# Designing a minibinder against a vacuolar import and degradation protein

The target is a vacuolar import and degradation protein from Tubulinosematidae, or possibly one domain of it.

Target sequence: MRIKGEYLLRILSPMELLLEKGSIYSGEQDTVTGPPFKMDMKIEFIDINQLFMCGTFKIFNLTSYHDVINTYFECEIVKDFDIKDEINHWSTFSVYNEIKGDYDINRSNYLFMKIKELFLLPDPSIKSIPGASIDGYYYCFYSRKDDFFKGFYYYETMRNQPPQKILLSRTHPFFSTKGESA

The site lies mostly on strands, where the target presents hydrophobic F45, F52, C54, Y72, L118 and F119 alongside acidic E44, D47 and E74. A helix contributes Q50, and loops add K21, L121, P122 and P124.

The binder has 65 residues in three helices, with the first two facing the target.

Starting sequence: MLTEAQKKKIKRVFARLAKHMIRSDNFPSDDDLLAEQIRMYILMLGEDADLDEAYKIIEIVKREQ

Folding the sequences together gives this model.
Amino acid sequence: MRIKGEYLLRILSPMELLLEKGSIYSGEQDTVTGPPFKMDMKIEFIDINQLFMCGTFKIFNLTSYHDVINTYFECEIVKDFDIKDEINHWSTFSVYNEIKGDYDINRSNYLFMKIKELFLLPDPSIKSIPGASIDGYYYCFYSRKDDFFKGFYYYETMRNQPPQKILLSRTHPFFSTKGESA
Amino acid sequence: MLTEAQKKKIKRVFARLAKHMIRSDNFPSDDDLLAEQIRMYILMLGEDADLDEAYKIIEIVKREQ
């Protein structure tokens, strides 16, 4: 059996967005000198019309003293690519290079995002966390069709450091096919 | 007791929520905004957070518009 109209509308509608409050995306961020670390992104608020999103990162095992580090981030969703200093970041993405000059945020499969971690949770007055820094920023894109984020973390003060790749996929409940589902 | 640095960060979050929710196409109520501000406050400071401080900051944000 084929589901014709609704499936086609979801694929062909640039206004359709799976990205919503409460969504959790999970994956990894590379490190300069060690194994990648696991992280979750949770969307706490999003309004595409206002080009704004915020939420939290949960970062696992970044240091030997903290099993989990939580940060608050704010995100600017990019409508155009007029800022020349940013082009070097965007051009690292093959998807950007395929659409440059013709980008329409309302029709594109991709949203482009700048993310900045602003403070630690739950207590932003904590003076230091050994071995951890949030003094950087992310350049990312989100794929509506495939429902994932891909991007790079850049250090603000250590510009010679290579960027750290991130890849985050929507977290889905694990579902076993060996028994009846609830 | 919240420090001045904590209050500044919480005010930033509360003001962002107010700005964006008031301008939302859904026209959320004052109660909807309050609920989101309290939810984010607990997220930022934990389940034991002092809600009286949250209400004080909400009032400050309202006055500063």
């Amino acid at each position: 059996m084929r589901i014709k109209g609704e499936y086609l509308l979801r694929i062909l509608s640039p206004m359709e967005l799976l990205l919503e409050k409460g969504s959790i995306y999970s994956g990894e961020q590379d490190t300069v000198t060690g194994p990648p670390f696991k992280m979750d992104m949770k969307i706490e608020f999003i309004d595409i019309n206002q080009l704004f999103m915020c939420g939290t990162f949960k970062i696992f095992n970044l240091t030997s003293y903290h099993d989990v580090i939580n940060t608050y981030f704010e995100c600017e969703i990019v409508k155009d690519f007029d800022i020349k200093d940013e082009i070097n970041h965007w051009s690292t993405f093959s998807v950007y290079n395929e659409i440059k000059g013709d980008y329409d945020i309302n029709r594109s499969n991709y949203l482009f995002m700048k993310i900045k971690e602003l403070f630690l949770l739950p207590d932003p007055s904590i003076k230091s966390i050994p071995g951890a820094s949030i003094d950087g920023y992310y350049y990312c894109f989100y794929s509506r069709k495939d429902d994932f984020f891909k991007g790079f973390y850049y250090y603000e003060t250590m510009r010679n450091q290579p960027p750290q790749k991130i890849l985050l996929s929507r977290t889905h409940p694990f579902f076993s096919t060996k028994g009846e589902s609830a | 007791m919240l420090t001045e640095a904590q209050k500044k960060k919480i005010k930033r979050v509360f003001a962002r929520l107010a700005k964006h929710m008031i301008r939302s196409d859904n026209f959320p109520s004052d109660d909807d905004l309050l609920a989101e501000q309290i939810r984010m406050y607990i997220l930022m400071l934990g389940e034991d957070a002092d809600l009286d401080e949250a209400y004080k900051i909400i009032e400050i944000v309202k006055r500063e518009q």

Every structure and binding outcome here is computed, not measured by experiment. Each step makes one substitution in the parent, meaning the best design so far.

## Step 1: H to F at position 20

Is the design a worse binder than its parent after H to F at position 20?

Prediction: No, it binds better.

In the binder's first helix, H20 rests against target F45, Q50 and F52. Phenylalanine keeps that packing and a backbone hydrogen bond to Q50, giving up only the side-chain hydrogen bond. A nonpolar ring may suit these aromatic neighbours. This design becomes the parent.

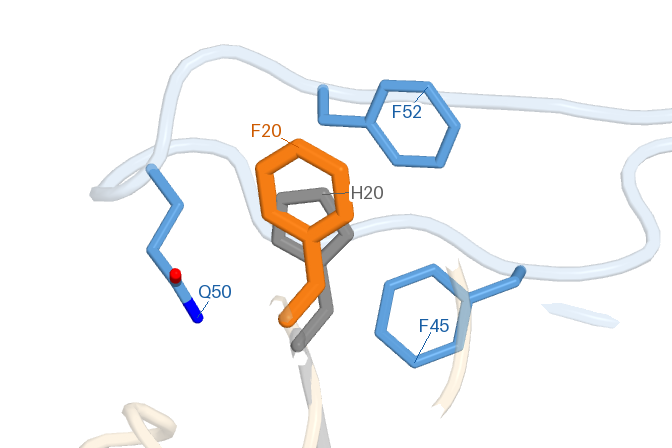
H to F at position 20 beside target F45, Q50 and F52, with the old side chain gray, the new one orange and target residues blue. Throughout, dashed lines are the polar contacts of just the one model drawn; the description keeps to bonds found in a majority of the models.

## Step 2: E to K at position 36

Is binding lost with E to K at position 36?

Prediction: Yes, binding declines sharply.

Binder E36, in the second helix, forms a salt bridge with target K21. Lysine finds no stable partner, perhaps because like charges repel. The binder shifts, and despite new packing elsewhere, its R12 loses a salt bridge with target E74. The parent stays.

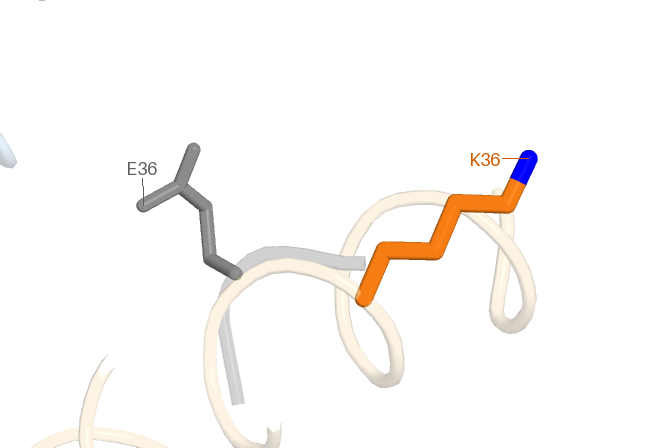
E to K at position 36, with the old binder overlaid on the new pose and no target residue near enough to draw.

## Step 3: N to Q at position 26

What would you expect N to Q at position 26 to do to binding, if anything?

Prediction: Probably weaken it.

Neither amide holds a lasting target contact from this binder loop, so the contacts do not explain the loss. N26 remains.

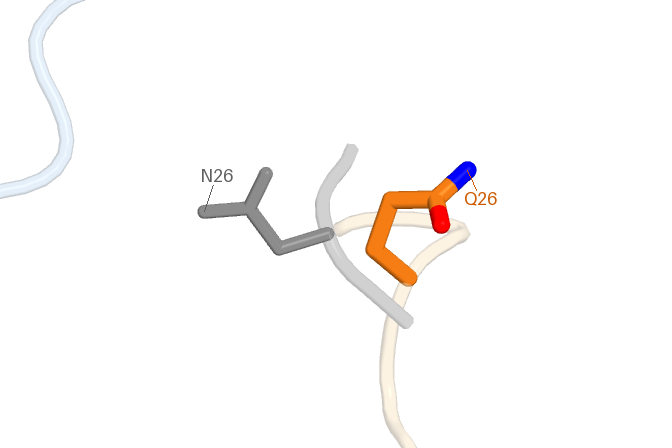
N to Q at position 26, with no target residue close enough to show.

## Step 4: L to R at position 45

Does the design bind worse after L to R at position 45?

Prediction: Yes, much worse.

Binder L45, in the second helix, only grazes target P122. With arginine, the binder cannot be placed reliably on the target. A long, charged side chain may be hard to accommodate near this hydrophobic patch, though no dependable structure supports that inference. Leucine stays.

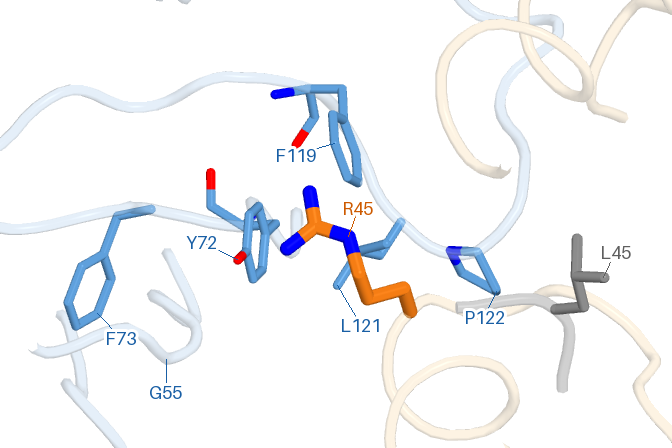
L to R at position 45, overlaid on the earlier pose, near target Y72, F119, L121 and P122.

## Step 5: E to L at position 36

Does E to L at position 36 cost any binding?

Prediction: No, it is roughly preserved.

Leucine gives up the salt bridge with target K21 and lies against target E44 instead. Elsewhere, binder M44 gains contact with target P124, while binder R39 loses a hydrogen bond to the backbone of target E44. New packing may offset the losses, so the salt bridge appears replaceable here. The parent keeps E36.

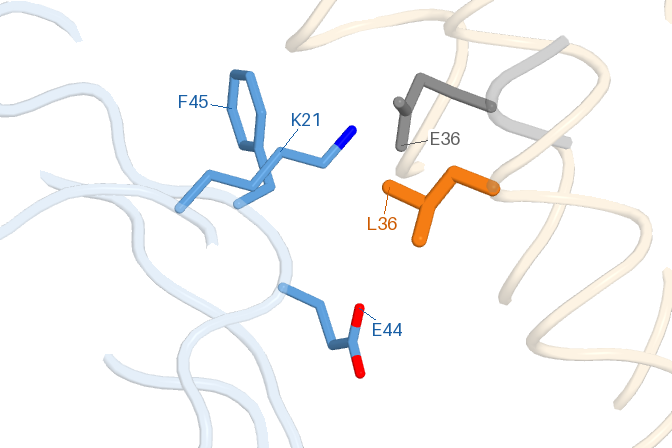
E to L at position 36, with target K21, E44 and F45.

## Step 6: L to F at position 17

What should L to F at position 17 do to the strength of binding?

Prediction: Probably strengthen it greatly.

From the first helix, binder L17 touches target F45. Phenylalanine also reaches F52 and C54, plausibly filling a hydrophobic space that leucine leaves open.

The whole binder shifts too. Its L2 meets target P122, its I10 meets F119, and its K9 hydrogen-bonds to the backbone of L118, while its R12 lets go of E74 and L118. The gain may owe something to this new seating. The design, carrying F17 and F20, becomes the parent.

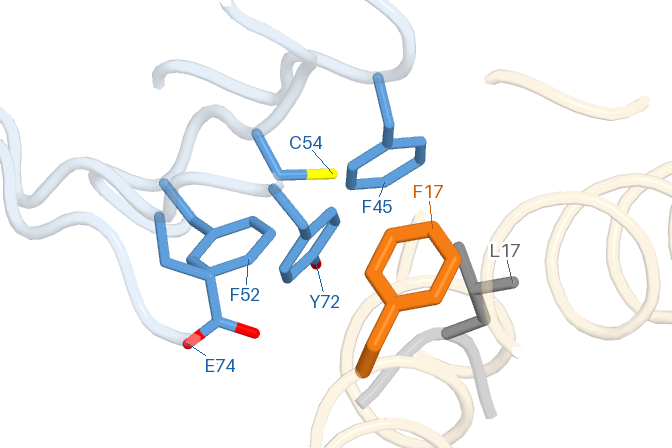
L to F at position 17, with target F45, F52, C54, Y72 and E74.

## Step 7: F to H at position 20

Is this a worse binder after F to H at position 20?

Prediction: No, it binds about the same.

Both rings lie against target Q50 and F52. Histidine restores the side-chain hydrogen bond to Q50, while binder S24 loses one to target D47. Phenylalanine's earlier advantage thus seems to depend on context, fading once F17 is present. F20 is retained.

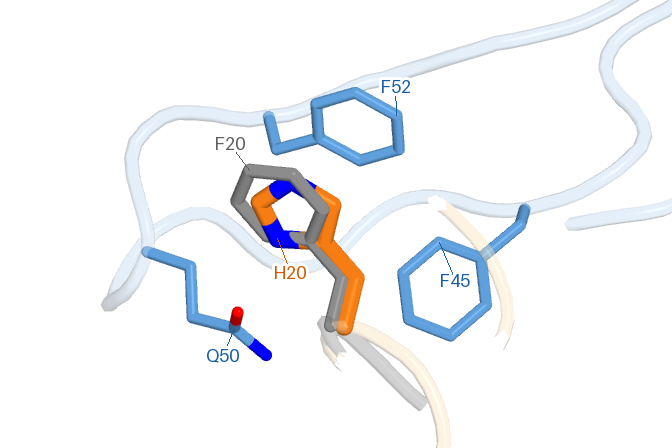
F to H at position 20, with target F45, Q50 and F52.

## Step 8: Y to K at position 55

Is binding lost with Y to K at position 55?

Prediction: No, it is essentially unchanged.

This position lies in the binder's third helix, where neither residue consistently touches the target. That probably explains why so different a side chain is tolerated. The parent stands.

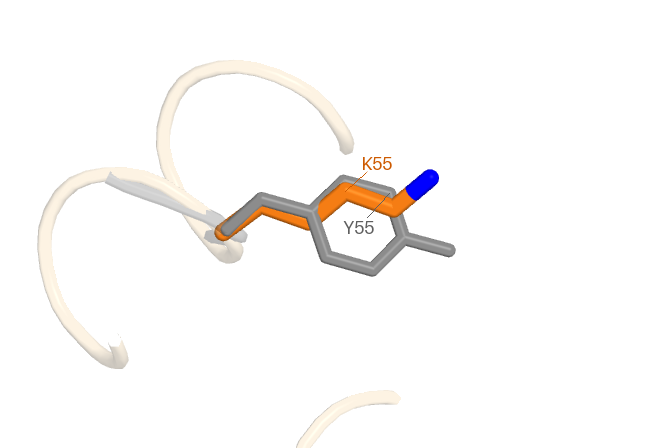
Y to K at position 55, with no target residue within drawing range.

## Step 9: M to L at position 44

What effect, if any, would you expect from M to L at position 44?

Prediction: Probably weaker binding.

Binder M44, in the second helix, sits against target Y72 and F119, and so does leucine. The partners alone do not explain the decline, although flexible, unbranched methionine may fit the rings more closely. M44 stays.

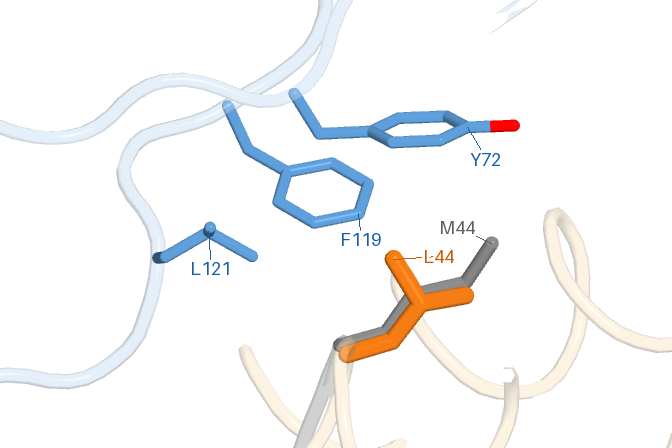
M to L at position 44, with target Y72, F119 and L121.

## Step 10: R to L at position 16

Does the design bind worse than its parent after R to L at position 16?

Prediction: Yes, far worse.

Binder R16 extends from the first helix to form a salt bridge with target E74. Shorter, uncharged leucine merely brushes F52, Y72 and E74. The binder moves, picking up contacts through Q6 and K9 but losing those its L2 and I10 gained in step 6. The charge pair may help hold the helix in place. Arginine is kept.

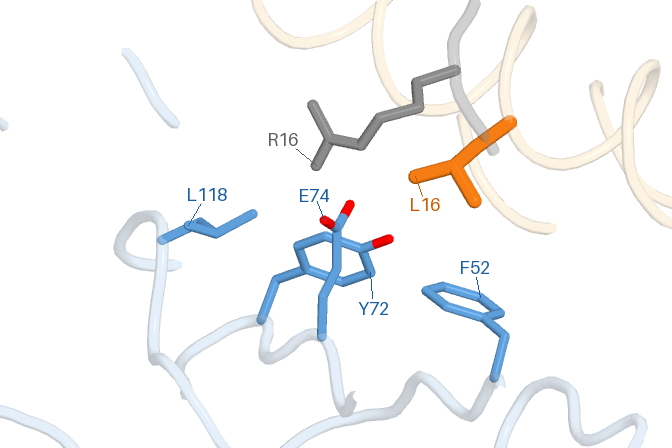
R to L at position 16, with target F52, Y72, E74 and L118.

## Step 11: F to M at position 27

Does binding suffer with F to M at position 27?

Prediction: No, it stays about level.

From a binder loop, either side chain reaches target F45, suggesting that hydrophobic contact suffices without a ring. Binder L43 gains contact with target T56, while binder E47 leaves target P124. The parent is unchanged.

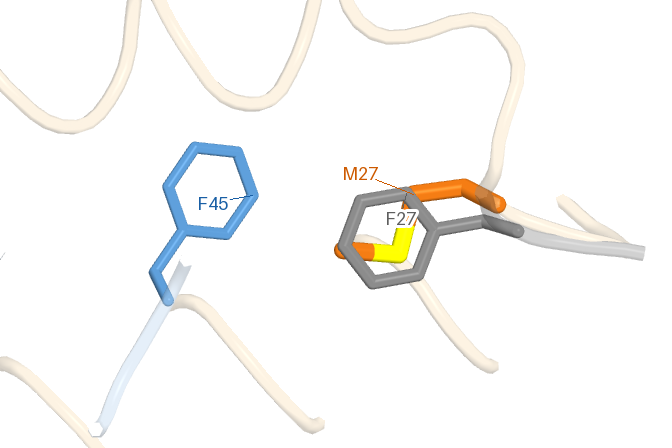
F to M at position 27, beside target F45.

## Step 12: F to Y at position 17

What would you expect F to Y at position 17 to do to binding?

Prediction: Probably little or nothing.

Tyrosine keeps the contacts with target F45 and C54, though not F52. Binder M40 gains packing with target Y72, while binder S24 loses its hydrogen bond to target D47. The shared aromatic ring seems to matter, with the hydroxyl bringing no net benefit. F17 stays.

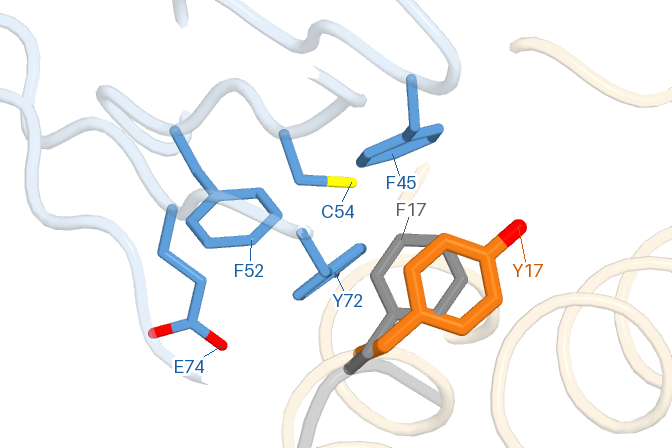
F to Y at position 17, with target F45, F52, C54, Y72 and E74.

## Step 13: E to Q at position 36

Is the design a worse binder after E to Q at position 36?

Prediction: Yes, by a wide margin.

Binder E36 both packs against target K21 and pairs with its charge. Glutamine is similar in shape but neutral, and the variant yields no trustworthy pose. Lost charge cannot be the whole explanation, since leucine is tolerated in the earlier parent. Perhaps glutamine supplies neither the salt bridge nor compensating hydrophobic packing. E36 remains.

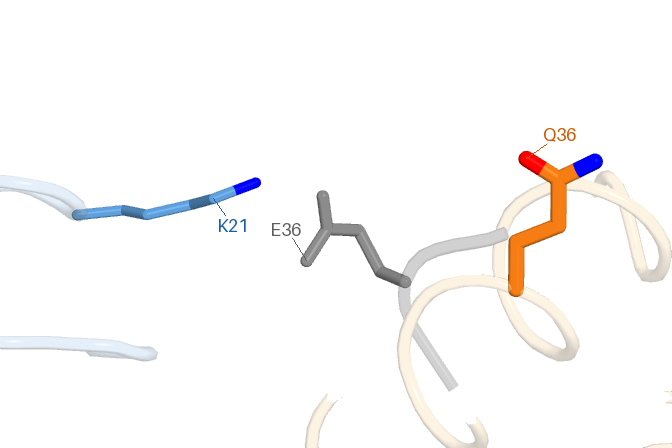
E to Q at position 36, overlaid on the earlier pose, beside target K21.

## Step 14: M to F at position 21

Is binding lost with M to F at position 21?

Prediction: Yes, it falls steeply.

Both residues touch target F45 from the binder's first helix, but contacts change farther along it. Binder L2, I10 and V13 lose target P122, F119 and L118 respectively, although binder R12 regains its salt bridge with target E74. The rigid ring may disturb how the helix sits. Methionine is retained.

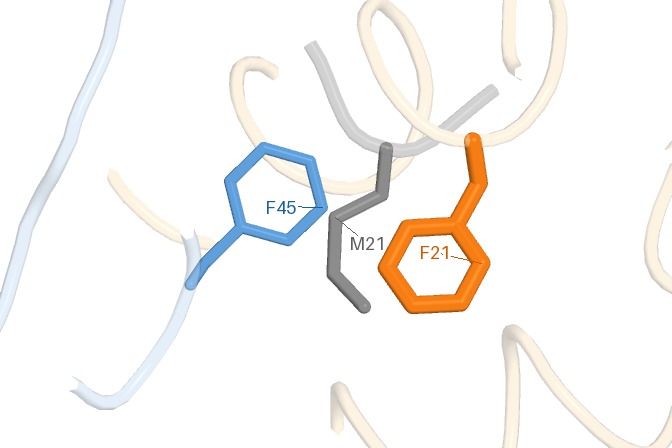
M to F at position 21, beside target F45.

## Step 15: F to L at position 20

What, if anything, should F to L at position 20 do to binding?

Prediction: Probably weaken it a great deal.

Leucine keeps the contacts with target Q50 and F52 and even adds F45. Yet binder L2, K9 and I10 lose the contacts gained in step 6, and new ones elsewhere apparently fail to compensate. Since histidine is tolerated, a flat ring may matter more here than hydrophobicity. The parent stays.

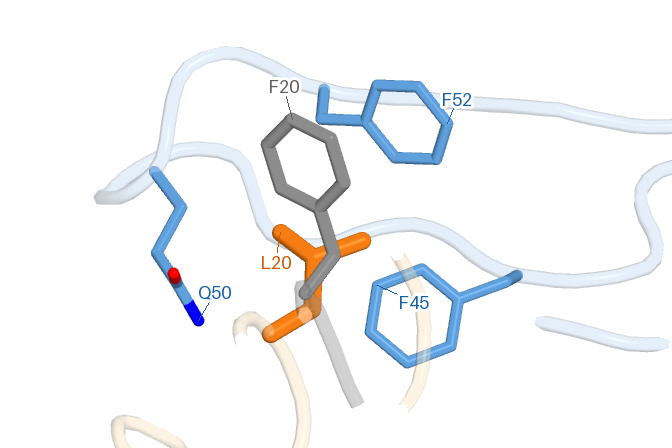
F to L at position 20, with target F45, Q50 and F52.

## The resulting design

The best design comes from step 6 and carries H to F at position 20 and L to F at position 17. It is predicted to bind far better than the starting design, with a confidently modelled interface.

Final sequence: MLTEAQKKKIKRVFARFAKFMIRSDNFPSDDDLLAEQIRMYILMLGEDADLDEAYKIIEIVKREQ

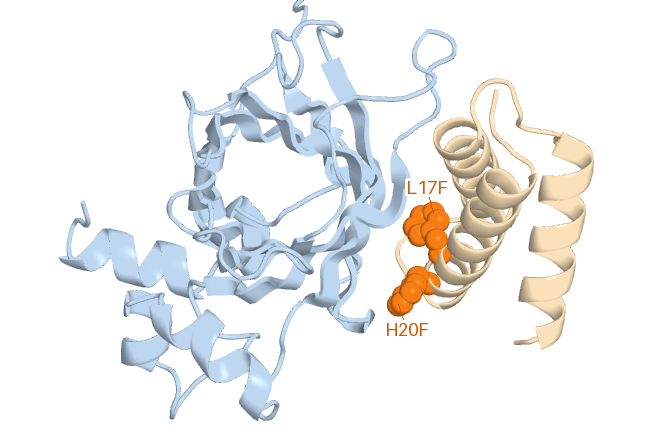
The final complex, with the target pale blue, the binder pale orange and side chains that differ from the start as orange spheres.

## What this target wants

The predictions favor aromatic rings on the binder's first helix: F or Y at position 17, against target F45 and C54, and F or H at position 20, against target Q50 and F52. They favor methionine at binder position 21, against target F45, and at binder position 44, against target Y72 and F119.

Around this core, they favor binder R16 paired with target E74 and binder E36 paired with target K21, although leucine at 36 is tolerated in an earlier parent. Binder position 27 accepts F or M, and position 55 accepts Y or K.

In the binder, the predictions argue against leucine at 16, 17, 20 or 44, phenylalanine at 21, glutamine at 26 or 36, lysine at 36 and arginine at 45. Added hydrophobicity is no guarantee of a predicted gain, as each side chain also seems to affect how the whole helix sits.